# Side-chain edits in a nanobody designed against bacterial serine acetyltransferase

Target, bacterial serine acetyltransferase: MIFLGCDIGLALPKSIFLPHPFGIVIHGNSKIGNDVVIGHQVTLGGRDLSADAPIIEDGAYLGAGAKILGGVRIGRGATVGANAVVTKDVPAGKTVVGANRLLDGKSFYALD

Starting nanobody (both chains numbered sequentially): EVQLVESGGGLVQAGGSLRLSCVASGIEYMSPGMAWYRQPPGNERDWVATINYDKQFYADSVKGRFTVSRDNAKNTLYLQMNSLEPEDTATYYCWDQERLIWGQGTLVTVSS

Co-folded model of the target and the binder:
């Protein structure tokens, strides 16, 4: 396995699952439990004016592309869906996802 | 189309056992992270157990009585439920943490 394109600022626990070890960024102040799944392109980052970083509890599943920012706690066995942006705590066993918005084509400027 | 179909529910006396199955179809492989949830009548869906690769995690209420496992060759997730109590009465759901899909549920009723 080639460890390429990752910026990991701490020693990971030995019992961590990296299905695709690419594009992962982990702030050195993060805390990561055992048996966490970390998808590719996950960011565990800081936020704004604080040195706080995410706390990931045992058995959490971090979907590919998730951005987990600040001193938030991701609870035991929780799920963070692919590409979710997480800035609030996720309780144990709970799931947070990012949601798409279907555009109906009525606006000439879809991003207005 | 990817589907999760639970089976094995039914009526059982307190102290009894049941084995639930969740068969995943429309995919070549079951996701590395799978979970069981349950919804007691009139209540919210609660986390029961998670299996990330070969590691299992349990809610406190079922620890020591329930065992989650899987057979990747059959795309099947299992929940062995022993020493069942009336409080275990619920519809049990399979959850795919990667694909973010639920099964249809299987009803377990534990009578005293």
């Amino acid at each position: 396995m080639i460890f390429l394109g990752c910026d990991i600022g701490l020693a990971l626990p030995k019992s961590i699952f990296l299905p695709h070890p690419f594009g992962i960024v982990i702030h050195g102040n993060s805390k990561i439990g055992n048996d966490v799944v970390i998808g590719h392109q996950v960011t565990l980052g800081g936020r704004d004016l604080s040195a706080d970083a995410p706390i990931i509890e045992d058995g959490a599943y971090l979907g590919a592309g998730a951005k987990i920012l600040g001193g938030v706690r991701i609870g035991r066995g929780a799920t963070v869906g692919a590409n979710a942006v997480v800035t609030k705590d996720v309780p144990a066993g709970k799931t947070v996802v990012g949601a798409n918005r279907l555009l109906d084509g009525k606006s000439f400027y879809a991003l207005d | 189309e990817v589907q999760l179909v639970e089976s094995g529910g039914g009526l059982v006396q307190a102290g009894g056992s049941l084995r639930l199955s969740c068969v995943a179809s429309g995919i070549e492989y079951m996701s590395p992270g799978m979970a069981w949830y349950r919804q007691p009548p009139g209540n919210e869906r609660d986390w029961v157990a998670t299996i990330n690769y070969d590691k299992q995690f349990y809610a406190d209420s079922v620890k020591g009585r329930f065992t989650v496992s899987r057979d990747n060759a059959k795309n099947t997730l299992y929940l062995q439920m022993n020493s069942l109590e009336p409080e275990d009465t619920a519809t049990y759901y399979c959850w795919d943490q990667e694909r973010l899909i639920w099964g249809q549920g299987t009803l377990v009723t534990v009578s005293s």

All structures and effects on binding are computational predictions, presumably reasonable estimates, and none was measured.

## Glutamate in place of Asp54

The starting nanobody, the first parent, had no reliable pose, so its CDR2 residue Asp54 had no assignable contacts. With glutamate in its place, predicted affinity roughly matched the parent's. Lengthening the acidic side chain left the pose unresolved, and the edit was not kept.

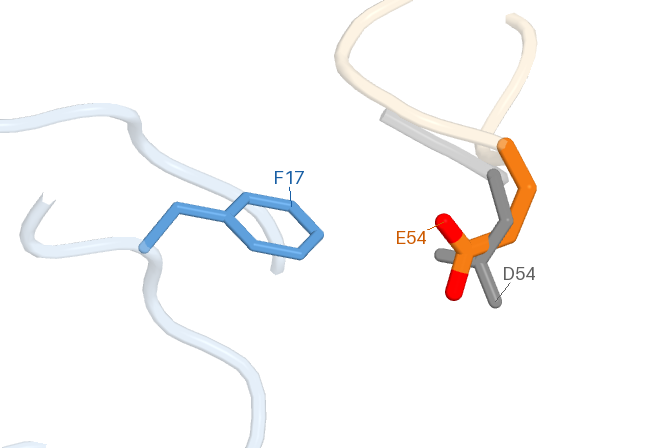
Glutamate in place of Asp54 near target Phe17, with the old side chain gray, the new one orange and target residues blue. In every panel, a dashed line is a polar contact in that particular model; the discussion ignores those that don't recur across predictions.

## Arginine in place of Tyr53

Arginine replaced Tyr53, another CDR2 residue without defined partners. The variant showed poorer predicted binding and was discarded. It also lacked a dependable pose, so contacts could not explain the decline.

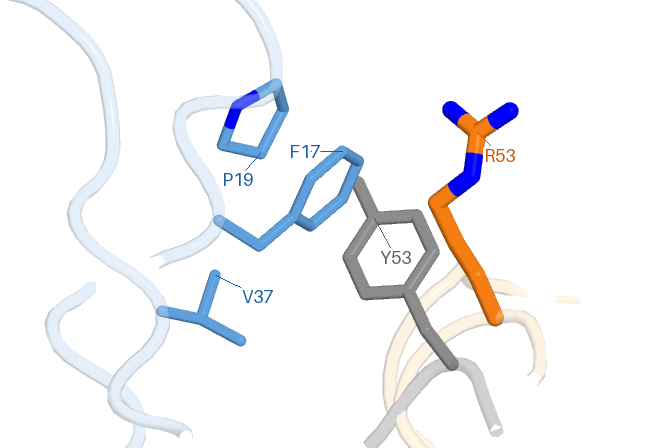
Arginine in place of Tyr53, with target Phe17, Pro19 and Val37.

## Asparagine in place of Glu98

In CDR3, the shorter, neutral asparagine replaced Glu98, whose contacts were likewise unknown. The complex was predicted to hold together less tightly than the parent's. No pose emerged to suggest why, and Glu98 stayed.

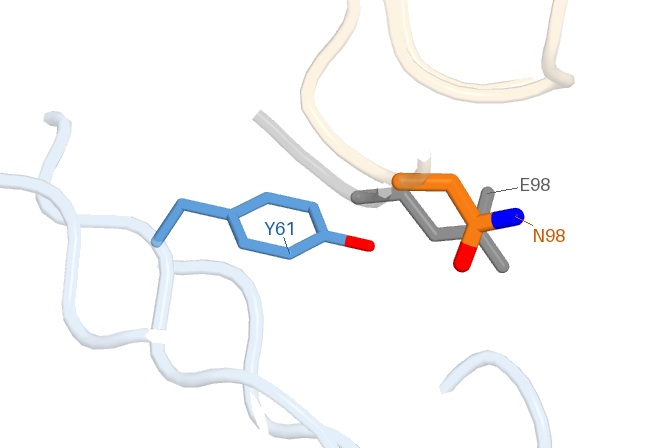
Asparagine in place of Glu98, with target Tyr61.

## Asparagine in place of Phe57

Introducing asparagine in place of Phe57, a CDR2 residue with no established contacts, brought a large improvement in predicted binding. A confident pose appeared, with Asn57 hydrogen bonding to target Asp35 and lying against target Asp58. A polar amide probably suited this acidic patch better than a hydrophobic ring. This variant became the parent.

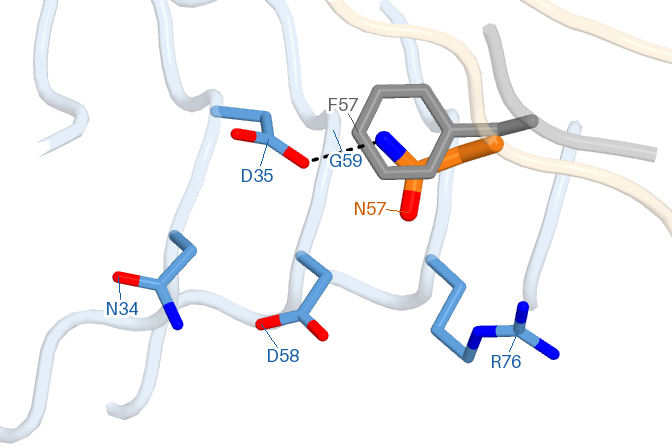
Asparagine in place of Phe57, with target Asp35, Asp58 and Gly59.

## Isoleucine in place of Tyr53 and serine in place of Asn57

Tyr53 rested on target Phe17 and Val37, while Asn57 engaged target Asp35 and Asp58. Applied together, isoleucine at 53 and serine at 57 were predicted to be strongly detrimental. The pose was lost and the pair rejected. Both smaller side chains may have fallen short of their partners, but their effects were not separated.

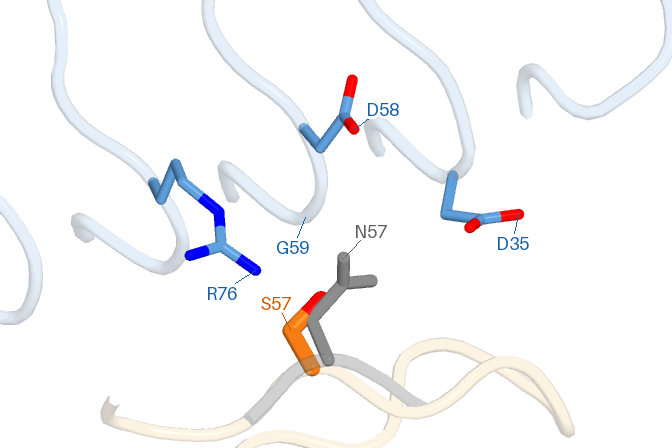
Serine in place of Asn57, with target Asp35 and Asp58.

## Arginine in place of Gln97

In CDR3, Gln97 lay against target Tyr61 and Thr79 and hydrogen bonded to the latter. Introduced into the parent, arginine at this position produced a gain in predicted binding and was carried forward.

Arg97 kept the Tyr61 packing and Thr79 bond, and added hydrogen bonds to the backbone of target Gly59, Gly77 and Ala78. Its long, donor-rich side chain probably suited the carbonyls of these loops. Elsewhere, binder Thr50 met target Gly77 and binder Asn52 bonded to the backbone of target Ala60, while binder Trp95 lost its hydrogen bond to Thr79.

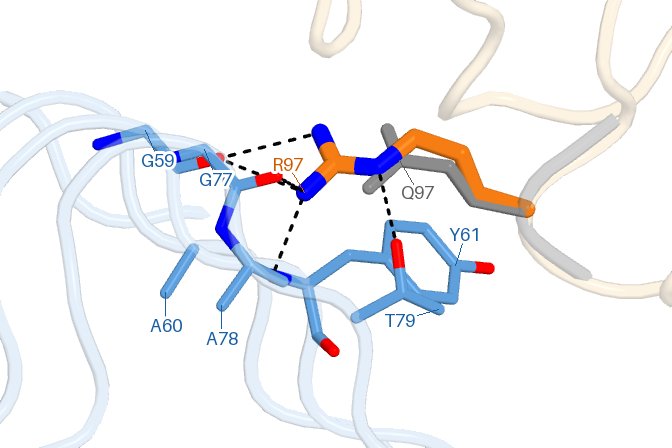
Arginine in place of Gln97, with target Gly59, Tyr61, Gly77, Ala78 and Thr79.

## Phenylalanine in place of Asp54 and histidine in place of Asn57

Asp54 only grazed target Phe17, whereas Asn57 bonded to target Asp35 and touched Asp58. With phenylalanine at 54 and histidine at 57, predicted affinity fell far below the parent's. No reliable pose remained to show whether either ring was responsible, and both edits were dropped.

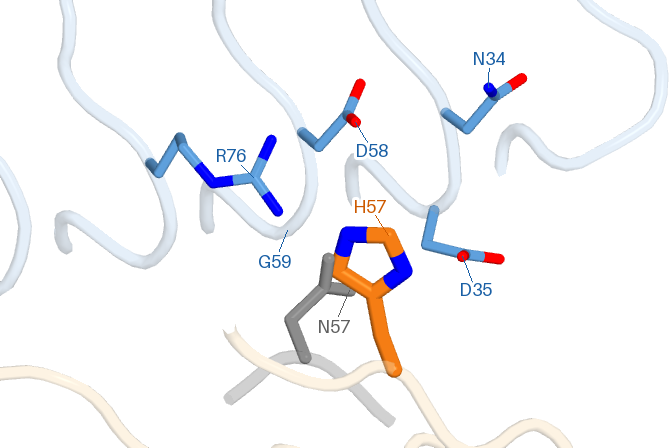
Histidine in place of Asn57, with target Asp35 and Asp58.

## Aspartate in place of Asn52

Asn52 of CDR2 sat against target Phe17 and Val37 and hydrogen bonded to the backbone of target Asp35, Gly59 and Ala60. The aspartate variant showed much poorer predicted binding, lost the pose and was rejected. Although similar in shape, aspartate lacks the amide's donor group and probably brought an unfavorable negative charge near backbone carbonyls.

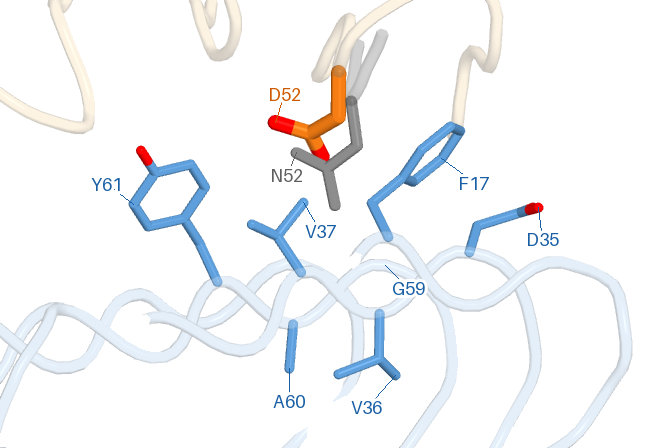
Aspartate in place of Asn52, with target Phe17, Asp35, Val37, Gly59 and Ala60.

## Arginine in place of Asn52

Arginine next replaced Asn52 amid the same packing and backbone bonds. The complex was predicted to be far less tight than the parent's, with no dependable pose, so Asn52 stayed. Arginine donates hydrogen bonds but was probably too long here. Both substitutions pointed to a site suited to a compact, neutral amide.

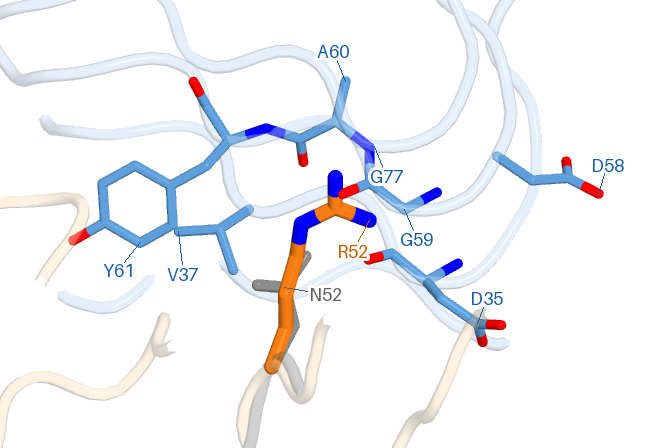
Arginine in place of Asn52, overlaid on the parent's pose, with target Asp35, Val37, Gly59 and Ala60.

## Aspartate in place of Arg97

Arg97 bonded to target Thr79 and the backbone of Gly59, Gly77 and Ala78, and leaned on Tyr61. Introducing aspartate caused a steep decline in predicted binding. The pose dissolved, presumably because a short acid could neither reach nor donate to those carbonyls. Arg97 was retained.

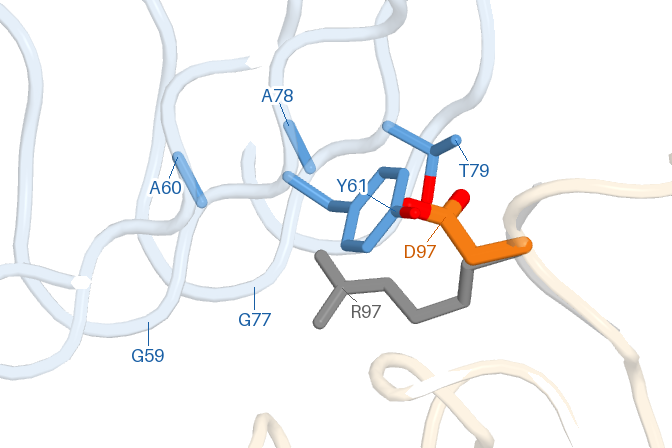
Aspartate in place of Arg97, overlaid on the parent's pose, with target Gly59, Gly77, Ala78 and Thr79.

## Tryptophan in place of Tyr58 and asparagine in place of Trp95

Tyr58 of CDR2 hydrogen bonded through its backbone to target Arg76, and Trp95 of CDR3 rested on target Thr95. Applied together, tryptophan at 58 and asparagine at 95 were predicted to be beneficial, and both entered the parent. Trp58 preserved the backbone bond, while Asn95 made no lasting target contact. The contacts did not explain the gain, and neither edit was tested alone.

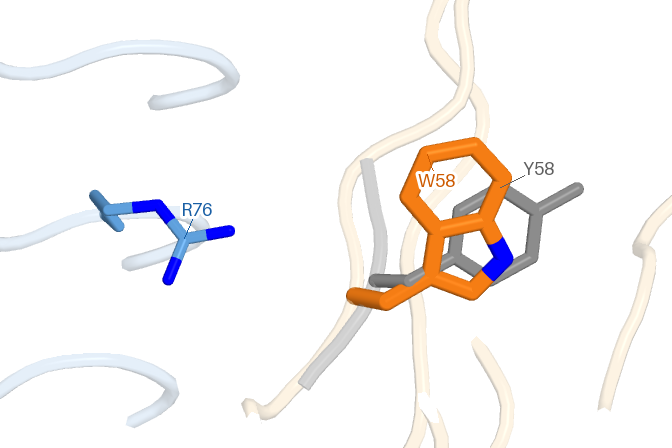
Tryptophan in place of Tyr58, with target Arg76.

## Glycine in place of Pro32 and isoleucine in place of Leu100

Pro32 of CDR1 brushed target Tyr61, and Leu100 of CDR3 lightly touched target Thr79, Gly81, Thr95 and Val97. Introduced into the parent, glycine at 32 and isoleucine at 100 produced essentially no net change in predicted binding. Gly32 had no stable contact, whereas Ile100 settled against Thr95 and Val97. These peripheral changes may have been minor or offsetting, and neither was kept.

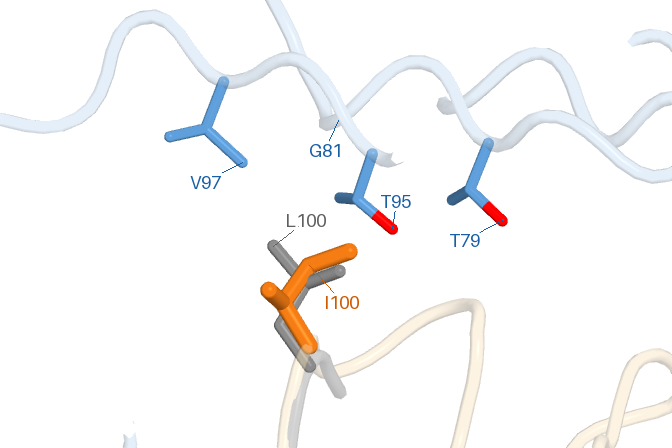
Isoleucine in place of Leu100, with target Thr79, Gly81, Thr95 and Val97.

## Glutamate in place of Arg97 and serine in place of Glu98

Arg97 supplied its hydrogen-bond network, and both it and Glu98 lay against target Tyr61. With glutamate at 97 and serine at 98, predicted affinity dropped sharply. The pose was lost and the variant discarded. An acid facing backbone carbonyls was again a plausible cause, although serine may have contributed.

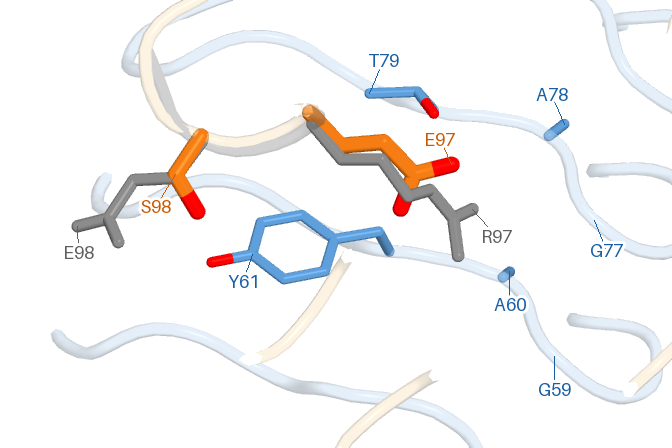
Glutamate in place of Arg97 and serine in place of Glu98, overlaid on the parent's pose, with target Gly59, Tyr61, Gly77 and Ala78.

## Arginine in place of Tyr53 and glutamine in place of Arg97

Tyr53 covered target Phe17 and Val37, and Arg97 bonded to the target's loop backbone. The variant with arginine at 53 and glutamine at 97 showed far poorer predicted binding, had no reliable pose and was rejected. Each residue had separately fared worse than the one it replaced, so lost aromatic packing and lost backbone bonds probably both mattered.

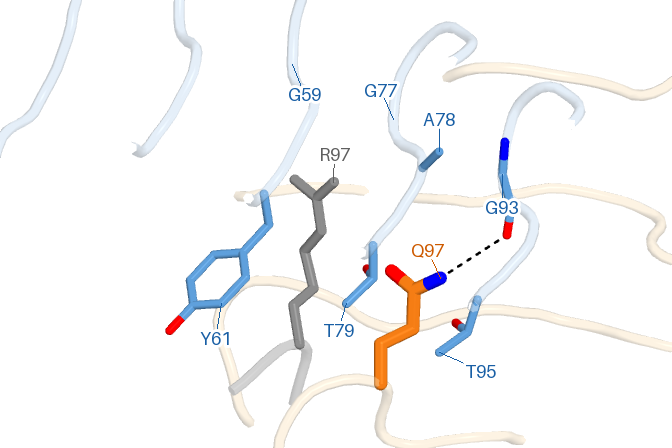
Glutamine in place of Arg97, with target Gly59, Tyr61, Gly77, Ala78 and Thr79.

## Histidine in place of Asn57 and tyrosine in place of Leu100

Asn57 bonded to target Asp35 and touched Asp58 and Gly59, while Leu100 skimmed the surface around target Val97. With histidine at 57 and tyrosine at 100, the complex was predicted to be less tight, and the parent stood. Yet His57 reproduced the asparagine's contacts, and Tyr100 met target Gly81 and Val97 and bonded to the backbone of Ala82. These contacts left the decline unexplained.

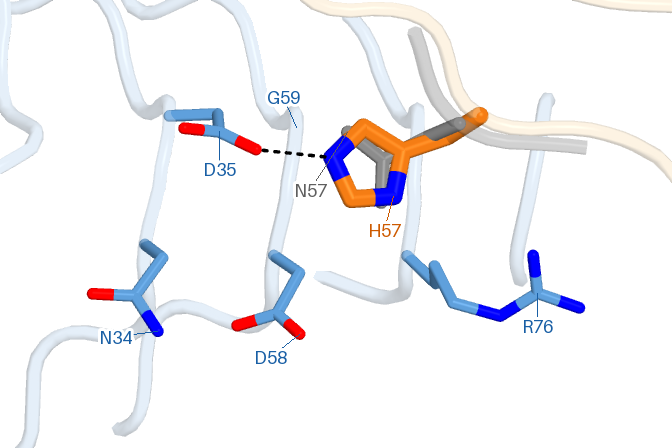
Histidine in place of Asn57, with target Asp35, Asp58 and Gly59.

## Tyrosine in place of Gly33 and aspartate in place of Arg97

Gly33 of CDR1 made glancing contact with target Tyr61, which Arg97 also touched while bonding to the nearby loops. Introducing tyrosine at 33 and aspartate at 97 gave a large decline in predicted binding and no dependable pose. Aspartate alone had done likewise in an earlier parent, so the tyrosine's effect could not be judged. Neither edit was kept.

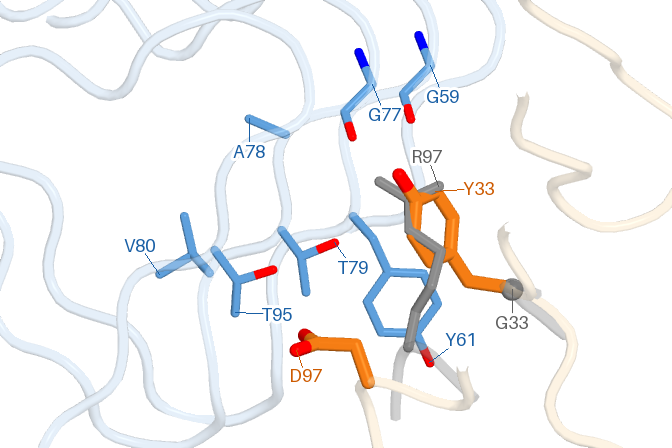
Aspartate in place of Arg97 and tyrosine in place of Gly33, overlaid on the parent's pose, with target Gly59, Tyr61, Gly77 and Thr79.

## Glutamine in place of Glu98

Glu98 packed against target Tyr61. Applied to this binder, glutamine was predicted to be roughly neutral and was not adopted. Gln98 kept the packing and added a hydrogen bond to Tyr61. Given the earlier decline with asparagine, albeit without a pose, length may have mattered more than charge.

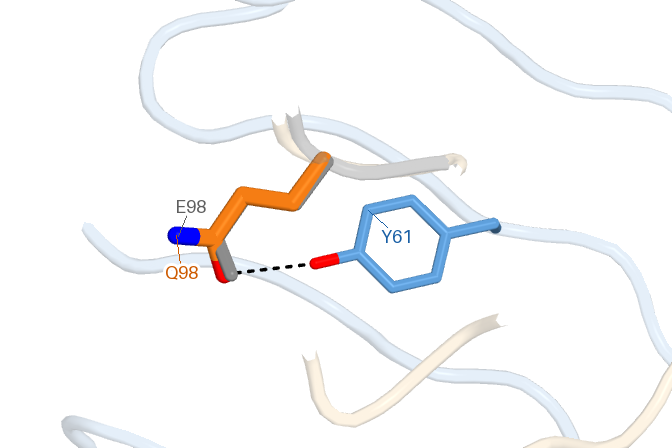
Glutamine in place of Glu98, with target Tyr61.

## Histidine in place of Asp54 and glutamate in place of Lys55

In CDR2, Asp54 grazed target Phe17, and Lys55 lay against target Phe17 and Asp35. Introduced into the parent, histidine at 54 and glutamate at 55 produced a loss in predicted binding and were dropped. His54 made no persistent contact. Glu55 kept the packing but placed its negative charge near Asp35, so repulsion was a plausible, though not isolated, cause.

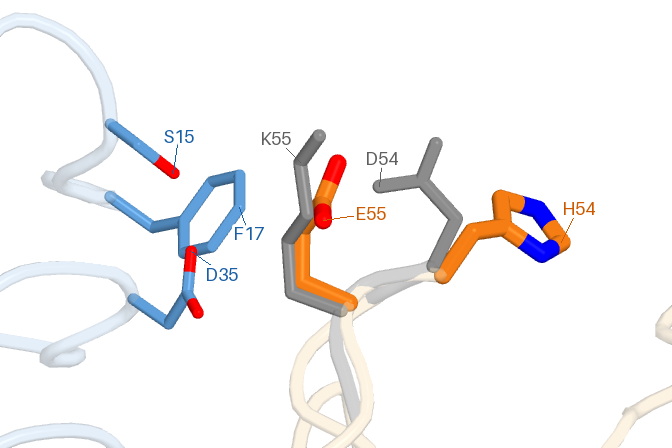
Glutamate in place of Lys55 and histidine in place of Asp54, with target Ser15, Phe17 and Asp35.

## Methionine in place of Leu100

Leu100 loosely contacted target Thr79, Gly81, Thr95 and Val97. With methionine in its place, predicted affinity about matched the parent's, and leucine stayed. Met100 packed against Thr95 and Val97, as isoleucine had, suggesting that closer packing here offered little.

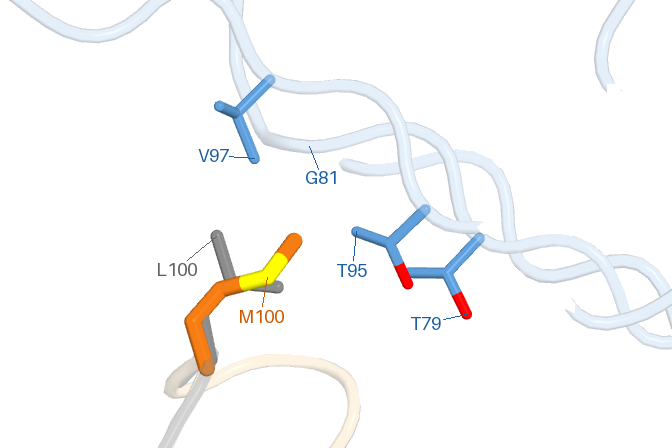
Methionine in place of Leu100, with target Thr79, Gly81, Thr95 and Val97.

## The final design and what the predictions favored

The best design carried Asn57, Trp58, Asn95 and Arg97. It had a confidently modelled interface and far better predicted binding than the starting nanobody.

Final sequence: EVQLVESGGGLVQAGGSLRLSCVASGIEYMSPGMAWYRQPPGNERDWVATINYDKQNWADSVKGRFTVSRDNAKNTLYLQMNSLEPEDTATYYCNDRERLIWGQGTLVTVSS

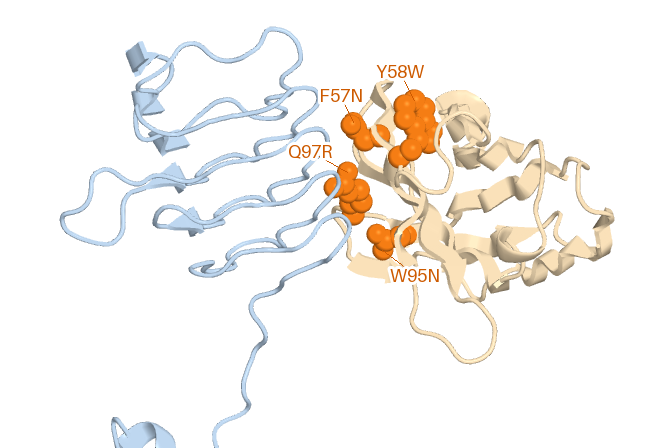
The final complex, with the target pale blue, the binder pale orange and side chains differing from the start as orange spheres.

The predictions favored hydrogen-bond donors matched in length to the target's loops: a compact amide at binder position 52 for the backbone of Asp35, Gly59 and Ala60, asparagine at 57 beside Asp35 and Asp58, and arginine at 97 for Thr79 and the backbone of Gly59, Gly77 and Ala78. They also favored tyrosine at 53, over target Phe17 and Val37, and glutamate or glutamine at 98, against target Tyr61. Trp58 and Asn95 were supported only as a pair.

Framework contacts, never varied, completed the modelled interface. Binder Tyr37 bonded to the backbone of target Gly93, Trp47 lay on target Arg76, Gly77 and Gly93, and Asp60 formed a salt bridge with Arg76.

The predictions disfavored acids at binder positions 52 and 97 and probably 55, arginine at 52 or 53, and phenylalanine at 57. Extra contacts at 98 or 100 brought no predicted advantage.